Q: The target is nascent polypeptide-associated complex protein from Thermoplasma volcanium: MIPGRMNSREMRRLMAQMGIKSTEMDDVKKVIFVGKEKDYVIENAQVTMIEAQGVKTFQVVGDFRETPKKQEGKKEETFPEDDIKLVMDQTGVAREKAIEALKAASGEPAQAILNLTQK

The starting antibody Fv is: VH: QVQLVQSGAEVKKPGASVKVSCKAFGYTFTSSYIHWVRQAPGQGLEWVGWIYPATGGTRYAQKFQGRVTMTRDTSISTAYMELSRLRSDDTAVYYCARFNLWETPGLDSWGQGTMVTVSS VL: DIQMTQSPSSVSASVGDRVTIACQASQYIERLLNWYQQRPGKAPQLLIYAASSLHSGVPSRFSGSGSGTDFTLTINSLQPEDFATYYCQQIYELPWTFGGGTKLEIK

In silico complex, binder last:
């Protein structure tokens, strides 16, 4: 402890006078701020919730990074990886085209392969 | 730089009210408590109360309870203190000051003061 | 209410002197004590918080000590600009209260 700094008991007393609560949120591991054009992520987060006069604010300390905006709203259909690989191996097409062919073939790899190889 | 700028001096008669303003610059107005402290001529300092601008929540010293009202307008970063039913012993300089809980728990920025004179 | 008693009420000293100002609380206040300087015609300014921590920009010739009920402010090597009134303040319980002040006059 640096000499002259408040200890935790003194700080709690001062906070109580002003109606301020401080809660460690030990179960929070990551914080994501969702922005309009990008997201901001803090990994290995240490989060303290501070409530003053009924308003909650949060102090977040951790490894800060920015990420591209999360692509939400378009569900990708998924197929077993073995089926996708089979279509790619038998036809030579890229993964995206193999997925498209599987979708058109209702998930059936043999039909997808047949559709991609006729013509 | 943090700066608090108060309204000008006022001369009032007993029984009147006064409203002093305190405009904040250089920090997020809603993030800190504003305290009001007064000083009668030639005398020491007396705590009046505080307001938390984010909510408008207040606490007043008991001797002023019922006569003081603290408010704020967050759109112009301004706090107000209104003292009613003035008497001659309310003559004082009234200061607003920012209380910084987290960095330096104290009144770390003060307005220039507003002289309120109550005389008949 | 917690009463704060400052002594002396005034002191006269020369440039270069060491000056000590005392502040006593009427009850235990831990280290929840601040010191302020008020120059004539000016608003008070925070000098020391938490009994002994210097506020940013305050010269190192100022120091504070104490806990519990008895506190001191010391000015080493007094300068002409230190001519002012000094106030202690407890922030242990509301209403926050100030000492009566110590007026420092420089000979």
């Amino acid at each position: 402890m640096i000499p002259g700094r408040m200890n935790s008991r003194e700080m709690r007393r001062l906070m109580a006078q002003m109606g301020i609560k401080s809660t460690e949120m030990d179960d929070v591991k990551k914080v994501i701020f969702v922005g309009k054009e990008k997201d901001y992520v803090i990994e290995n987060a240490q989060v303290t919730m501070i409530e003053a006069q009924g308003v909650k604010t949060f102090q977040v300390v951790g490894d800060f990074r920015e990420t591209p905006k999360k692509q939400e709203g378009k569900k990708e259909e998924t197929f077993p990886e073995d089926d996708i690989k089979l279509v790619m191996d038998q036809t030579g097409v890229a993964r995206e085209k193999a997925i498209e062919a599987l979708k058109a073939a209702s998930g059936e790899p043999a039909q997808a392969i047949l559709n991609l190889t006729q013509k | 730089q943090v700066q608090l700028v108060q309204s000008g001096a006022e001369v009032k008669k007993p029984g009147a009210s006064v409203k002093v303003s305190c405009k904040a610059f250089g920090y997020t107005f809603t993030s800190s408590y504003i305290h009001w402290v007064r000083q009668a001529p030639g005398q020491g300092l007396e705590w009046v109360g505080w307001i938390y601008p984010a909510t408008g929540g207040t606490r007043y010293a008991q001797k002023f309870q019922g006569r003081v009202t603290m408010t704020r307008d967050t759109s112009i970063s301004t706090a107000y203190m209104e003292l009613s039913r003035l008497r001659s012993d309310d003559t004082a300089v009234y200061y607003c000051a920012r209380f910084n809980l987290w960095e330096t728990p104290g009144l770390d920025s003060w307005g220039q003061g507003t002289m309120v004179t109550v005389s008949s | 209410d917690i009463q704060m008693t400052q002594s002396p009420s005034s002191v006269s000293a020369s440039v270069g002197d060491r000056v000590t100002i005392a502040c006593q609380a009427s009850q235990y206040i831990e280290r929840l004590l601040n010191w302020y300087q008020q120059r004539p015609g000016k608003a008070p300014q925070l000098l020391i918080y938490a009994a002994s921590s210097l506020h940013s920009g305050v010269p190192s010739r100022f120091s504070g000590s104490g806990s519990g009920t008895d506190f001191t402010l010391t000015i080493n090597s007094l300068q002409p600009e230190d001519f002012a009134t000094y106030y202690c303040q407890q922030i242990y319980e509301l209403p926050w209260t100030f000492g009566g002040g110590t007026k420092l006059e420089i000979k």

A: Every structure and outcome here is a model's prediction, not an experimental measurement.

Q: Numbering sequentially along each chain, the first round combines heavy Ser32Ala, Leu101Ile and Trp102Phe with light Ser53Thr. Heavy Leu101 touches target Met11, Leu14, Met15 and Met18, and heavy Trp102 meets target Met15, Ile20 and Ile50. Heavy Ser32 has no lasting contact, while light Ser53 grazes target Arg5. Is predicted binding up, down or flat?

A: Flat. Heavy Ile101 loses target Met18, heavy Phe102 adds target Met1, and light Thr53 rests against target Arg5. These conservative swaps probably preserve the interface's character. The starting design remains the parent sequence.

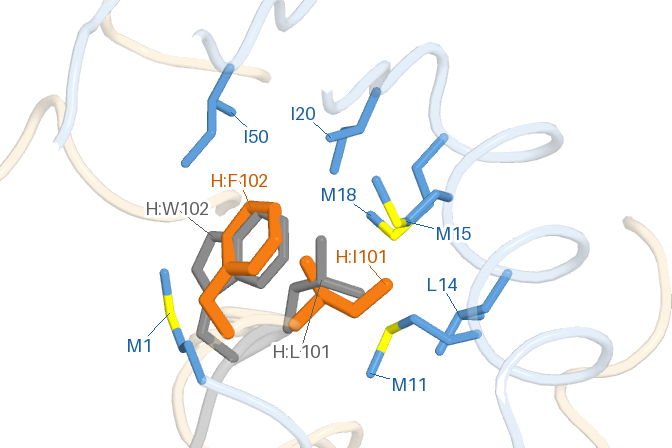
Heavy Leu101Ile and Trp102Phe, with old side chains gray, new ones orange, and target residues including Met15, Met18 and Ile50 blue. Here and below, any dashes link polar atoms that lie close in one sampled model; the discussion ignores those that don't recur across predictions.

Q: Heavy Tyr52 lies against target Ala52 and Gln53. After heavy Tyr52Asn, is the design predicted to bind worse than the parent sequence?

A: No, it is predicted to bind better, and the swap is kept. Heavy Asn52 hydrogen-bonds to target Gln53, suggesting that a small amide suits this polar loop residue better than a bulky ring.

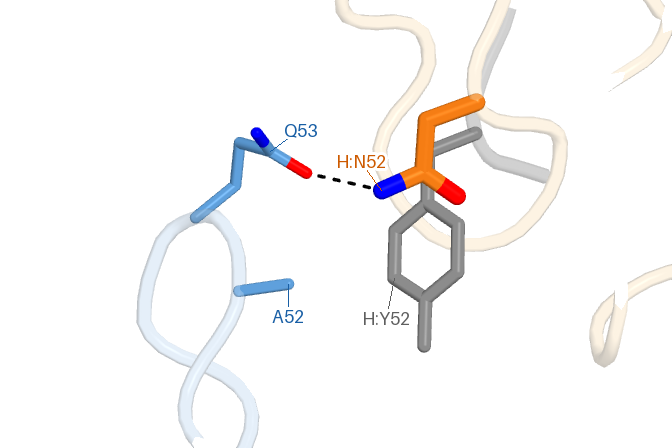
Heavy Tyr52Asn beside target Ala52 and Gln53.

Q: Next come heavy Tyr33Phe, Asn52Tyr, Trp102Leu and Pro105Leu. In that order, the old residues contact target Met18, Gln53, Met15 with Ile50, and Met6. Is this variant a stronger binder in the model?

A: No, it is predicted to be weaker, and is dropped. The model cannot place it reliably, so contacts offer no explanation.

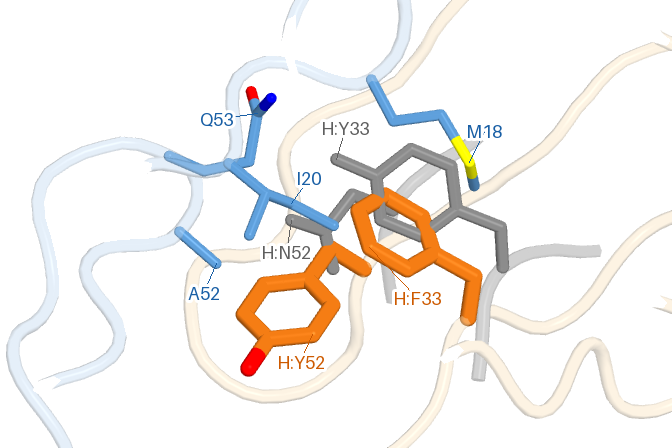
Heavy Tyr33Phe and Asn52Tyr with target Met18, Ile20, Ala52 and Gln53.

Q: Heavy Trp102 sits against target Met15 and Ile50. Does heavy Trp102Phe alone favor or disfavor predicted binding?

A: Neither, it seems, so the parent sequence stands. Heavy Phe102 keeps target Ile50, and its backbone hydrogen-bonds to target Arg5. A smaller aromatic ring apparently suffices here.

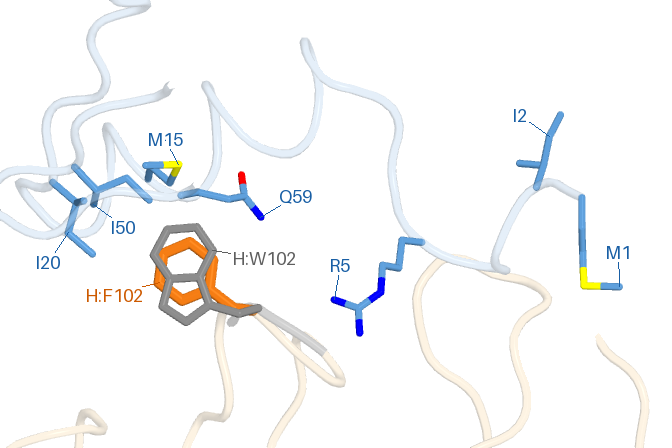
Heavy Trp102Phe near target Arg5, Met15 and Ile50.

Q: Heavy Tyr33 touches target Met18 and hydrogen-bonds to its backbone. What happens to predicted binding with heavy Tyr33Leu?

A: It is roughly unchanged, and tyrosine stays. Leucine keeps the nonpolar contact but cannot form that bond. A new one from heavy Trp50 to the backbone of target Gln17 may compensate.

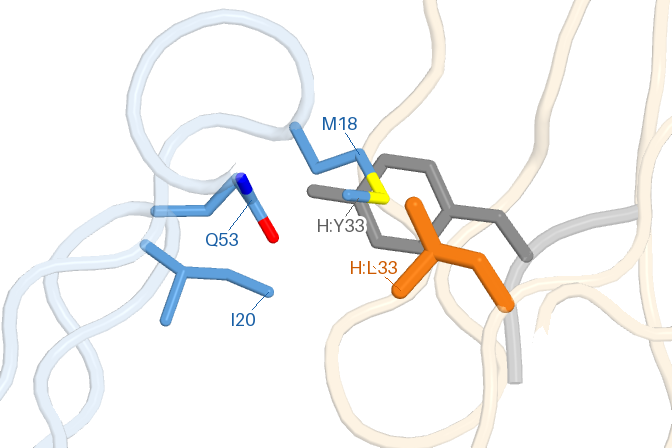
Heavy Tyr33Leu with target Met18, Ile20 and Gln53.

Q: Heavy Pro105 rests on target Met6. In the model, does heavy Pro105Leu tighten or loosen the complex?

A: It loosens the modelled complex, so proline stays. Leucine still reaches target Met6, but heavy Asn52 and Thr55 lose contacts with target Gln53, and heavy Trp102 leaves target Ile50. New backbone hydrogen bonds apparently fail to compensate. Proline's rigid ring may hold heavy CDR3 in a useful shape.

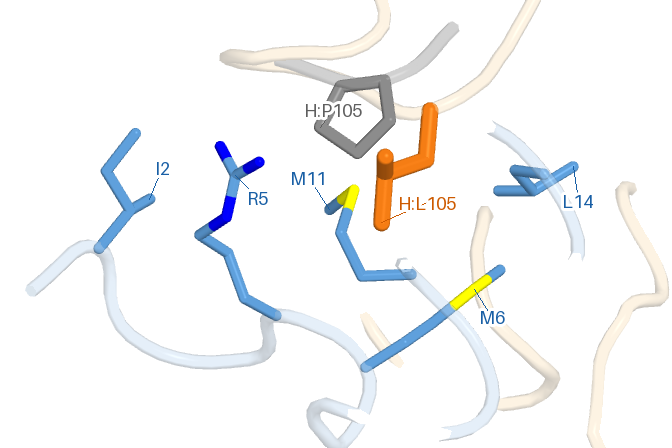
Heavy Pro105Leu near target Arg5, Met6 and Met11.

Q: This round joins heavy Tyr33Phe and Asn52Tyr with light Ser53Asn and Ile91Leu. The old heavy residues hydrogen-bond to target Met18 and Gln53 respectively. Light Ser53 skims target Arg5, and light Ile91 contacts target Leu14 and Gln17. Is computed binding up, down or flat?

A: Flat, and nothing carries forward. Heavy Phe33 touches target Met18 and Ile20, heavy Tyr52 meets target Ala52 and Gln53, and light Leu91 keeps isoleucine's contacts. Light Asn53 hydrogen-bonds to the backbone of target Gly4. Gains may offset the lost heavy-chain bonds, but the effects cannot be separated.

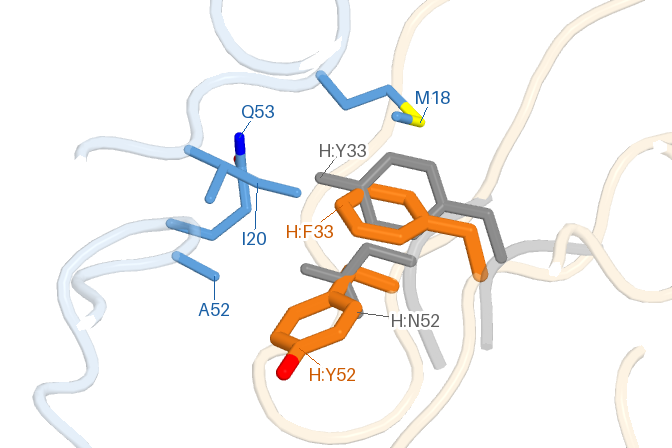
Heavy Tyr33Phe and Asn52Tyr beside target Met18, Ile20, Ala52 and Gln53.

Q: Now take heavy Phe99Leu, Asn100Gly and Trp102Val with light Leu94Ile. Heavy Phe99 covers target Leu14 and Met18, heavy Trp102 meets target Met15 and Ile50, and heavy Asn100 has no regular target partner. The backbone of light Leu94 bonds to target Gln17. Is predicted binding worse than for the parent sequence?

A: Yes, it is worse, and the swaps are discarded. No dependable arrangement emerges, so the cause is uncertain. Smaller side chains and a flexible glycine could leave heavy CDR3 fitting less snugly.

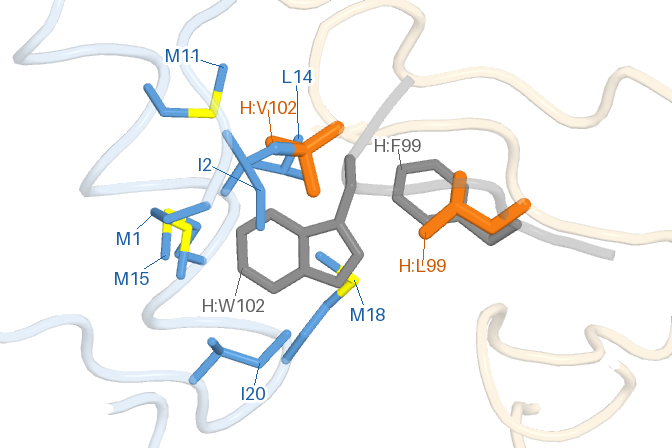
Heavy Trp102Val and Phe99Leu with target Leu14, Met15, Met18 and Ile20.

Q: Heavy Gly57 makes no consistent contact with the target. Is the heavy Gly57Trp variant expected to be a stronger binder?

A: Yes, stronger in the prediction, and it becomes the parent sequence. Heavy Trp57 lies against target Met18 and Gln53. Its broad ring probably covers surface that glycine, lacking a side chain, leaves open.

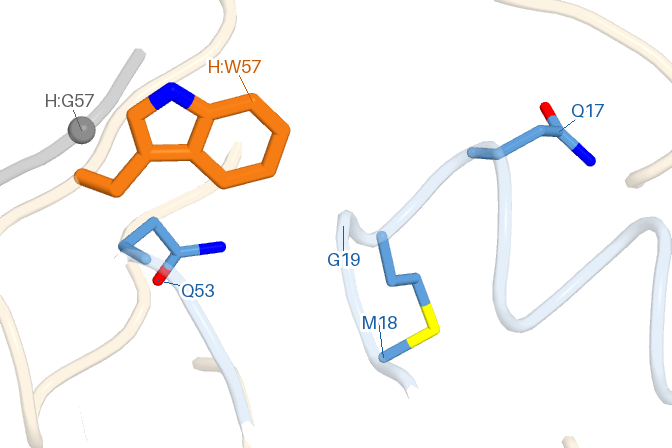
Heavy Gly57Trp near target Gln17, Met18, Gly19 and Gln53.

Q: Consider heavy Ala54Leu, Leu101Ile and Trp102Phe with light Glu93Gln. Heavy Ala54 lacks a stable contact, heavy Leu101 touches target Met11, Leu14 and Met18, and heavy Trp102 meets target Met15, Ile20 and Ile50. Light Glu93 only brushes target Arg13 and Gln17. Does the set favor or disfavor modelled binding?

A: It favors it, and all four swaps carry forward. Heavy Leu54 reaches target Val55, heavy Ile101 adds target Met15, and heavy Phe102 retains target Ile20 and Ile50. Light Gln93 stays peripheral. Better hydrophobic coverage is a plausible reason, though no single swap can take the credit.

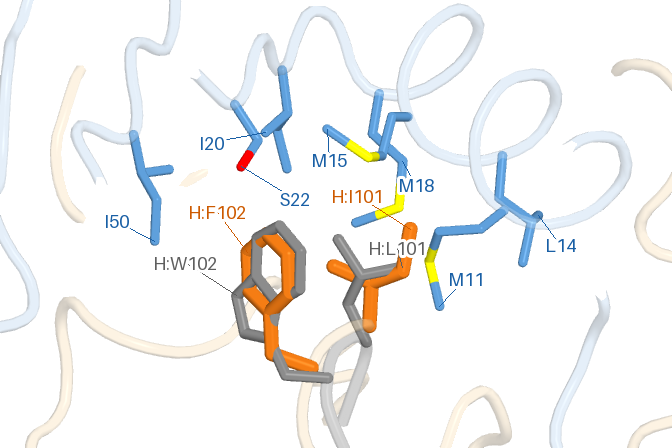
Heavy Leu101Ile and Trp102Phe among target Met11, Leu14, Met15, Ile20 and Ile50.

Q: Heavy Tyr33 contacts target Met18, Ile20 and Gln53, heavy Trp57 spans target Met18 and Gln53, and heavy Ile101 lines the target helix from Met11 to Met18. Light Ser53 bonds to target Gly4. What happens to predicted binding with heavy Tyr33Leu, Trp57Thr and Ile101Met plus light Ser53Leu?

A: It gets far weaker, so the parent sequence stands. Heavy Thr57, Met101 and Phe99 all lose target Met18, while heavy Leu33 and light Leu53 give up their predecessors' hydrogen bonds. Thinner packing and lost polar contacts probably act together.

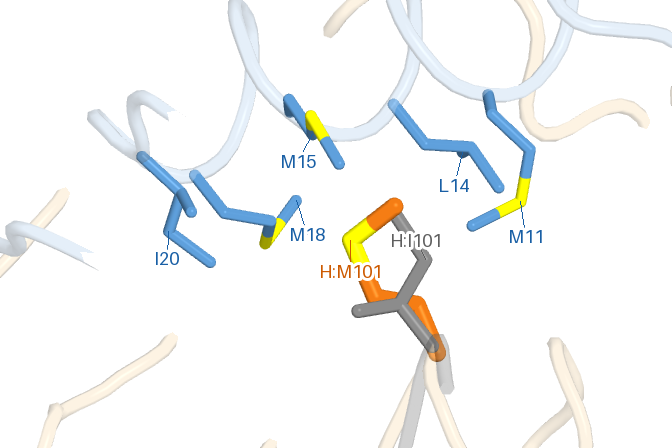
Heavy Ile101Met with target Met11, Leu14, Met15 and Met18.

Q: Heavy Asn52 hydrogen-bonds to target Gln53. Does heavy Asn52Tyr alone tighten or loosen the modelled complex?

A: It loosens it greatly, and asparagine stays. The tyrosine touches only target Ala52, and heavy Thr55 also loses its bond to target Gln53. The ring may be harder to accommodate now that heavy Leu54 and Trp57 share its loop.

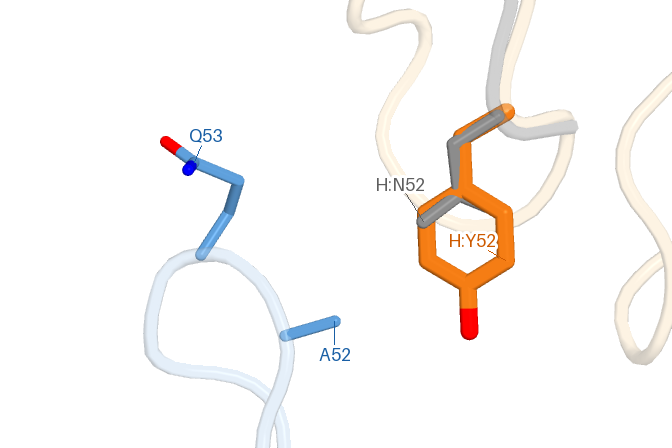
Heavy Asn52Tyr beside target Ala52 and Gln53.

Q: Light Leu32 touches target Met6 and Glu10. Is predicted binding up, down or flat after light Leu32Arg?

A: Flat, so leucine remains. Arginine contacts target Met6 and Leu14 and hydrogen-bonds to target Gln17, while light Ile91 loses its own bond there. Light Glu30 shifts its salt bridge from target Arg9 to Arg13. It looks like an even trade.

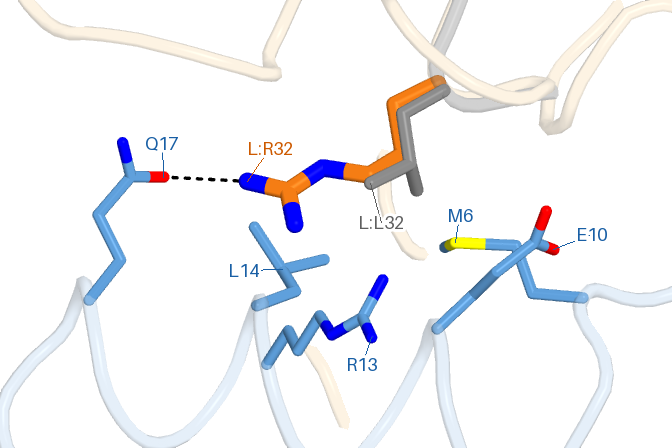
Light Leu32Arg with target Met6, Glu10, Leu14 and Gln17.

Q: Light Ser53 touches target Gly4 and hydrogen-bonds to its backbone. Does light Ser53Thr favor or disfavor computed binding?

A: Neither, apparently, and serine stays. Threonine makes the same contacts, presumably because it also carries a hydroxyl.

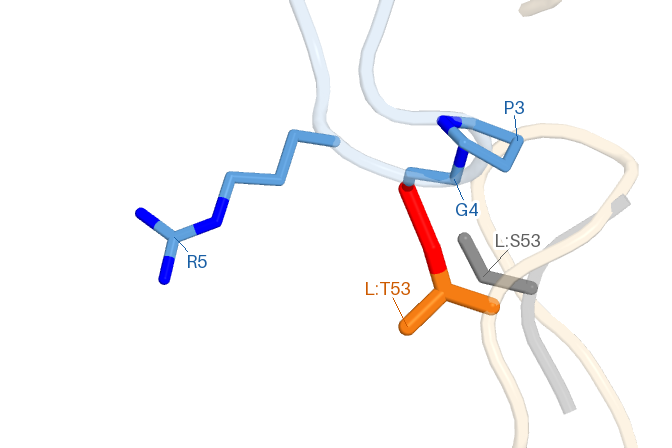
Light Ser53Thr near target Pro3, Gly4 and Arg5.

Q: Light Tyr92 leans on target Arg13, and its backbone bonds to target Arg13 and Gln17. What happens to predicted binding with light Tyr92Trp?

A: Nothing much, and the swap is not kept. Tryptophan preserves those contacts, probably because the bonds use the main chain and either ring can lie along the arginine.

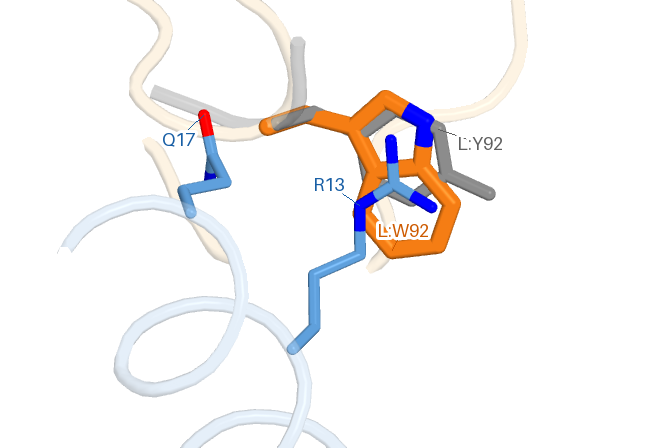
Light Tyr92Trp beside target Arg13 and Gln17.

Q: Which design comes out best overall?

A: The one carrying heavy Tyr52Asn, Ala54Leu, Gly57Trp, Leu101Ile and Trp102Phe with light Glu93Gln. It is predicted to bind far better than the start, with moderate confidence in the modelled interface. Its sequence is: VH: QVQLVQSGAEVKKPGASVKVSCKAFGYTFTSSYIHWVRQAPGQGLEWVGWINPLTGWTRYAQKFQGRVTMTRDTSISTAYMELSRLRSDDTAVYYCARFNIFETPGLDSWGQGTMVTVSS VL: DIQMTQSPSSVSASVGDRVTIACQASQYIERLLNWYQQRPGKAPQLLIYAASSLHSGVPSRFSGSGSGTDFTLTINSLQPEDFATYYCQQIYQLPWTFGGGTKLEIK

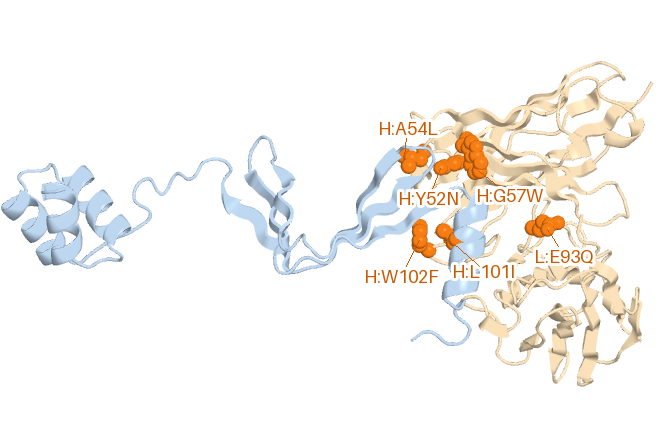
The whole final complex, with the target pale blue, the binder pale orange and side chains that differ from the start as orange spheres.

Q: What does this target want from a binder?

A: The predictions favor hydrophobic cover for the target's helical face of Met11, Leu14, Met15 and Met18, supplied by heavy Phe99, Ile101 and a large ring at heavy 57. On the target's strands, tryptophan or phenylalanine at heavy 102 suits Ile20 and Ile50, and heavy Leu54 meets Val55.

They also favor polar partners for the target's glutamines. Heavy Asn52, supported by heavy Tyr33 and Thr55, bonds to target Gln53. Light Trp96 and the backbones of light 91, 92 and 94 hold target Gln17. The single swaps at heavy 33 and light 32, 53 and 92 make little predicted difference.

The predictions argue against leucine in place of heavy Pro105, and against tyrosine at heavy 52, especially in the final design. Less certainly, because those swaps come in groups, they disfavor stripping the aromatic rings from heavy CDR3 or thinning the cover over target Met18.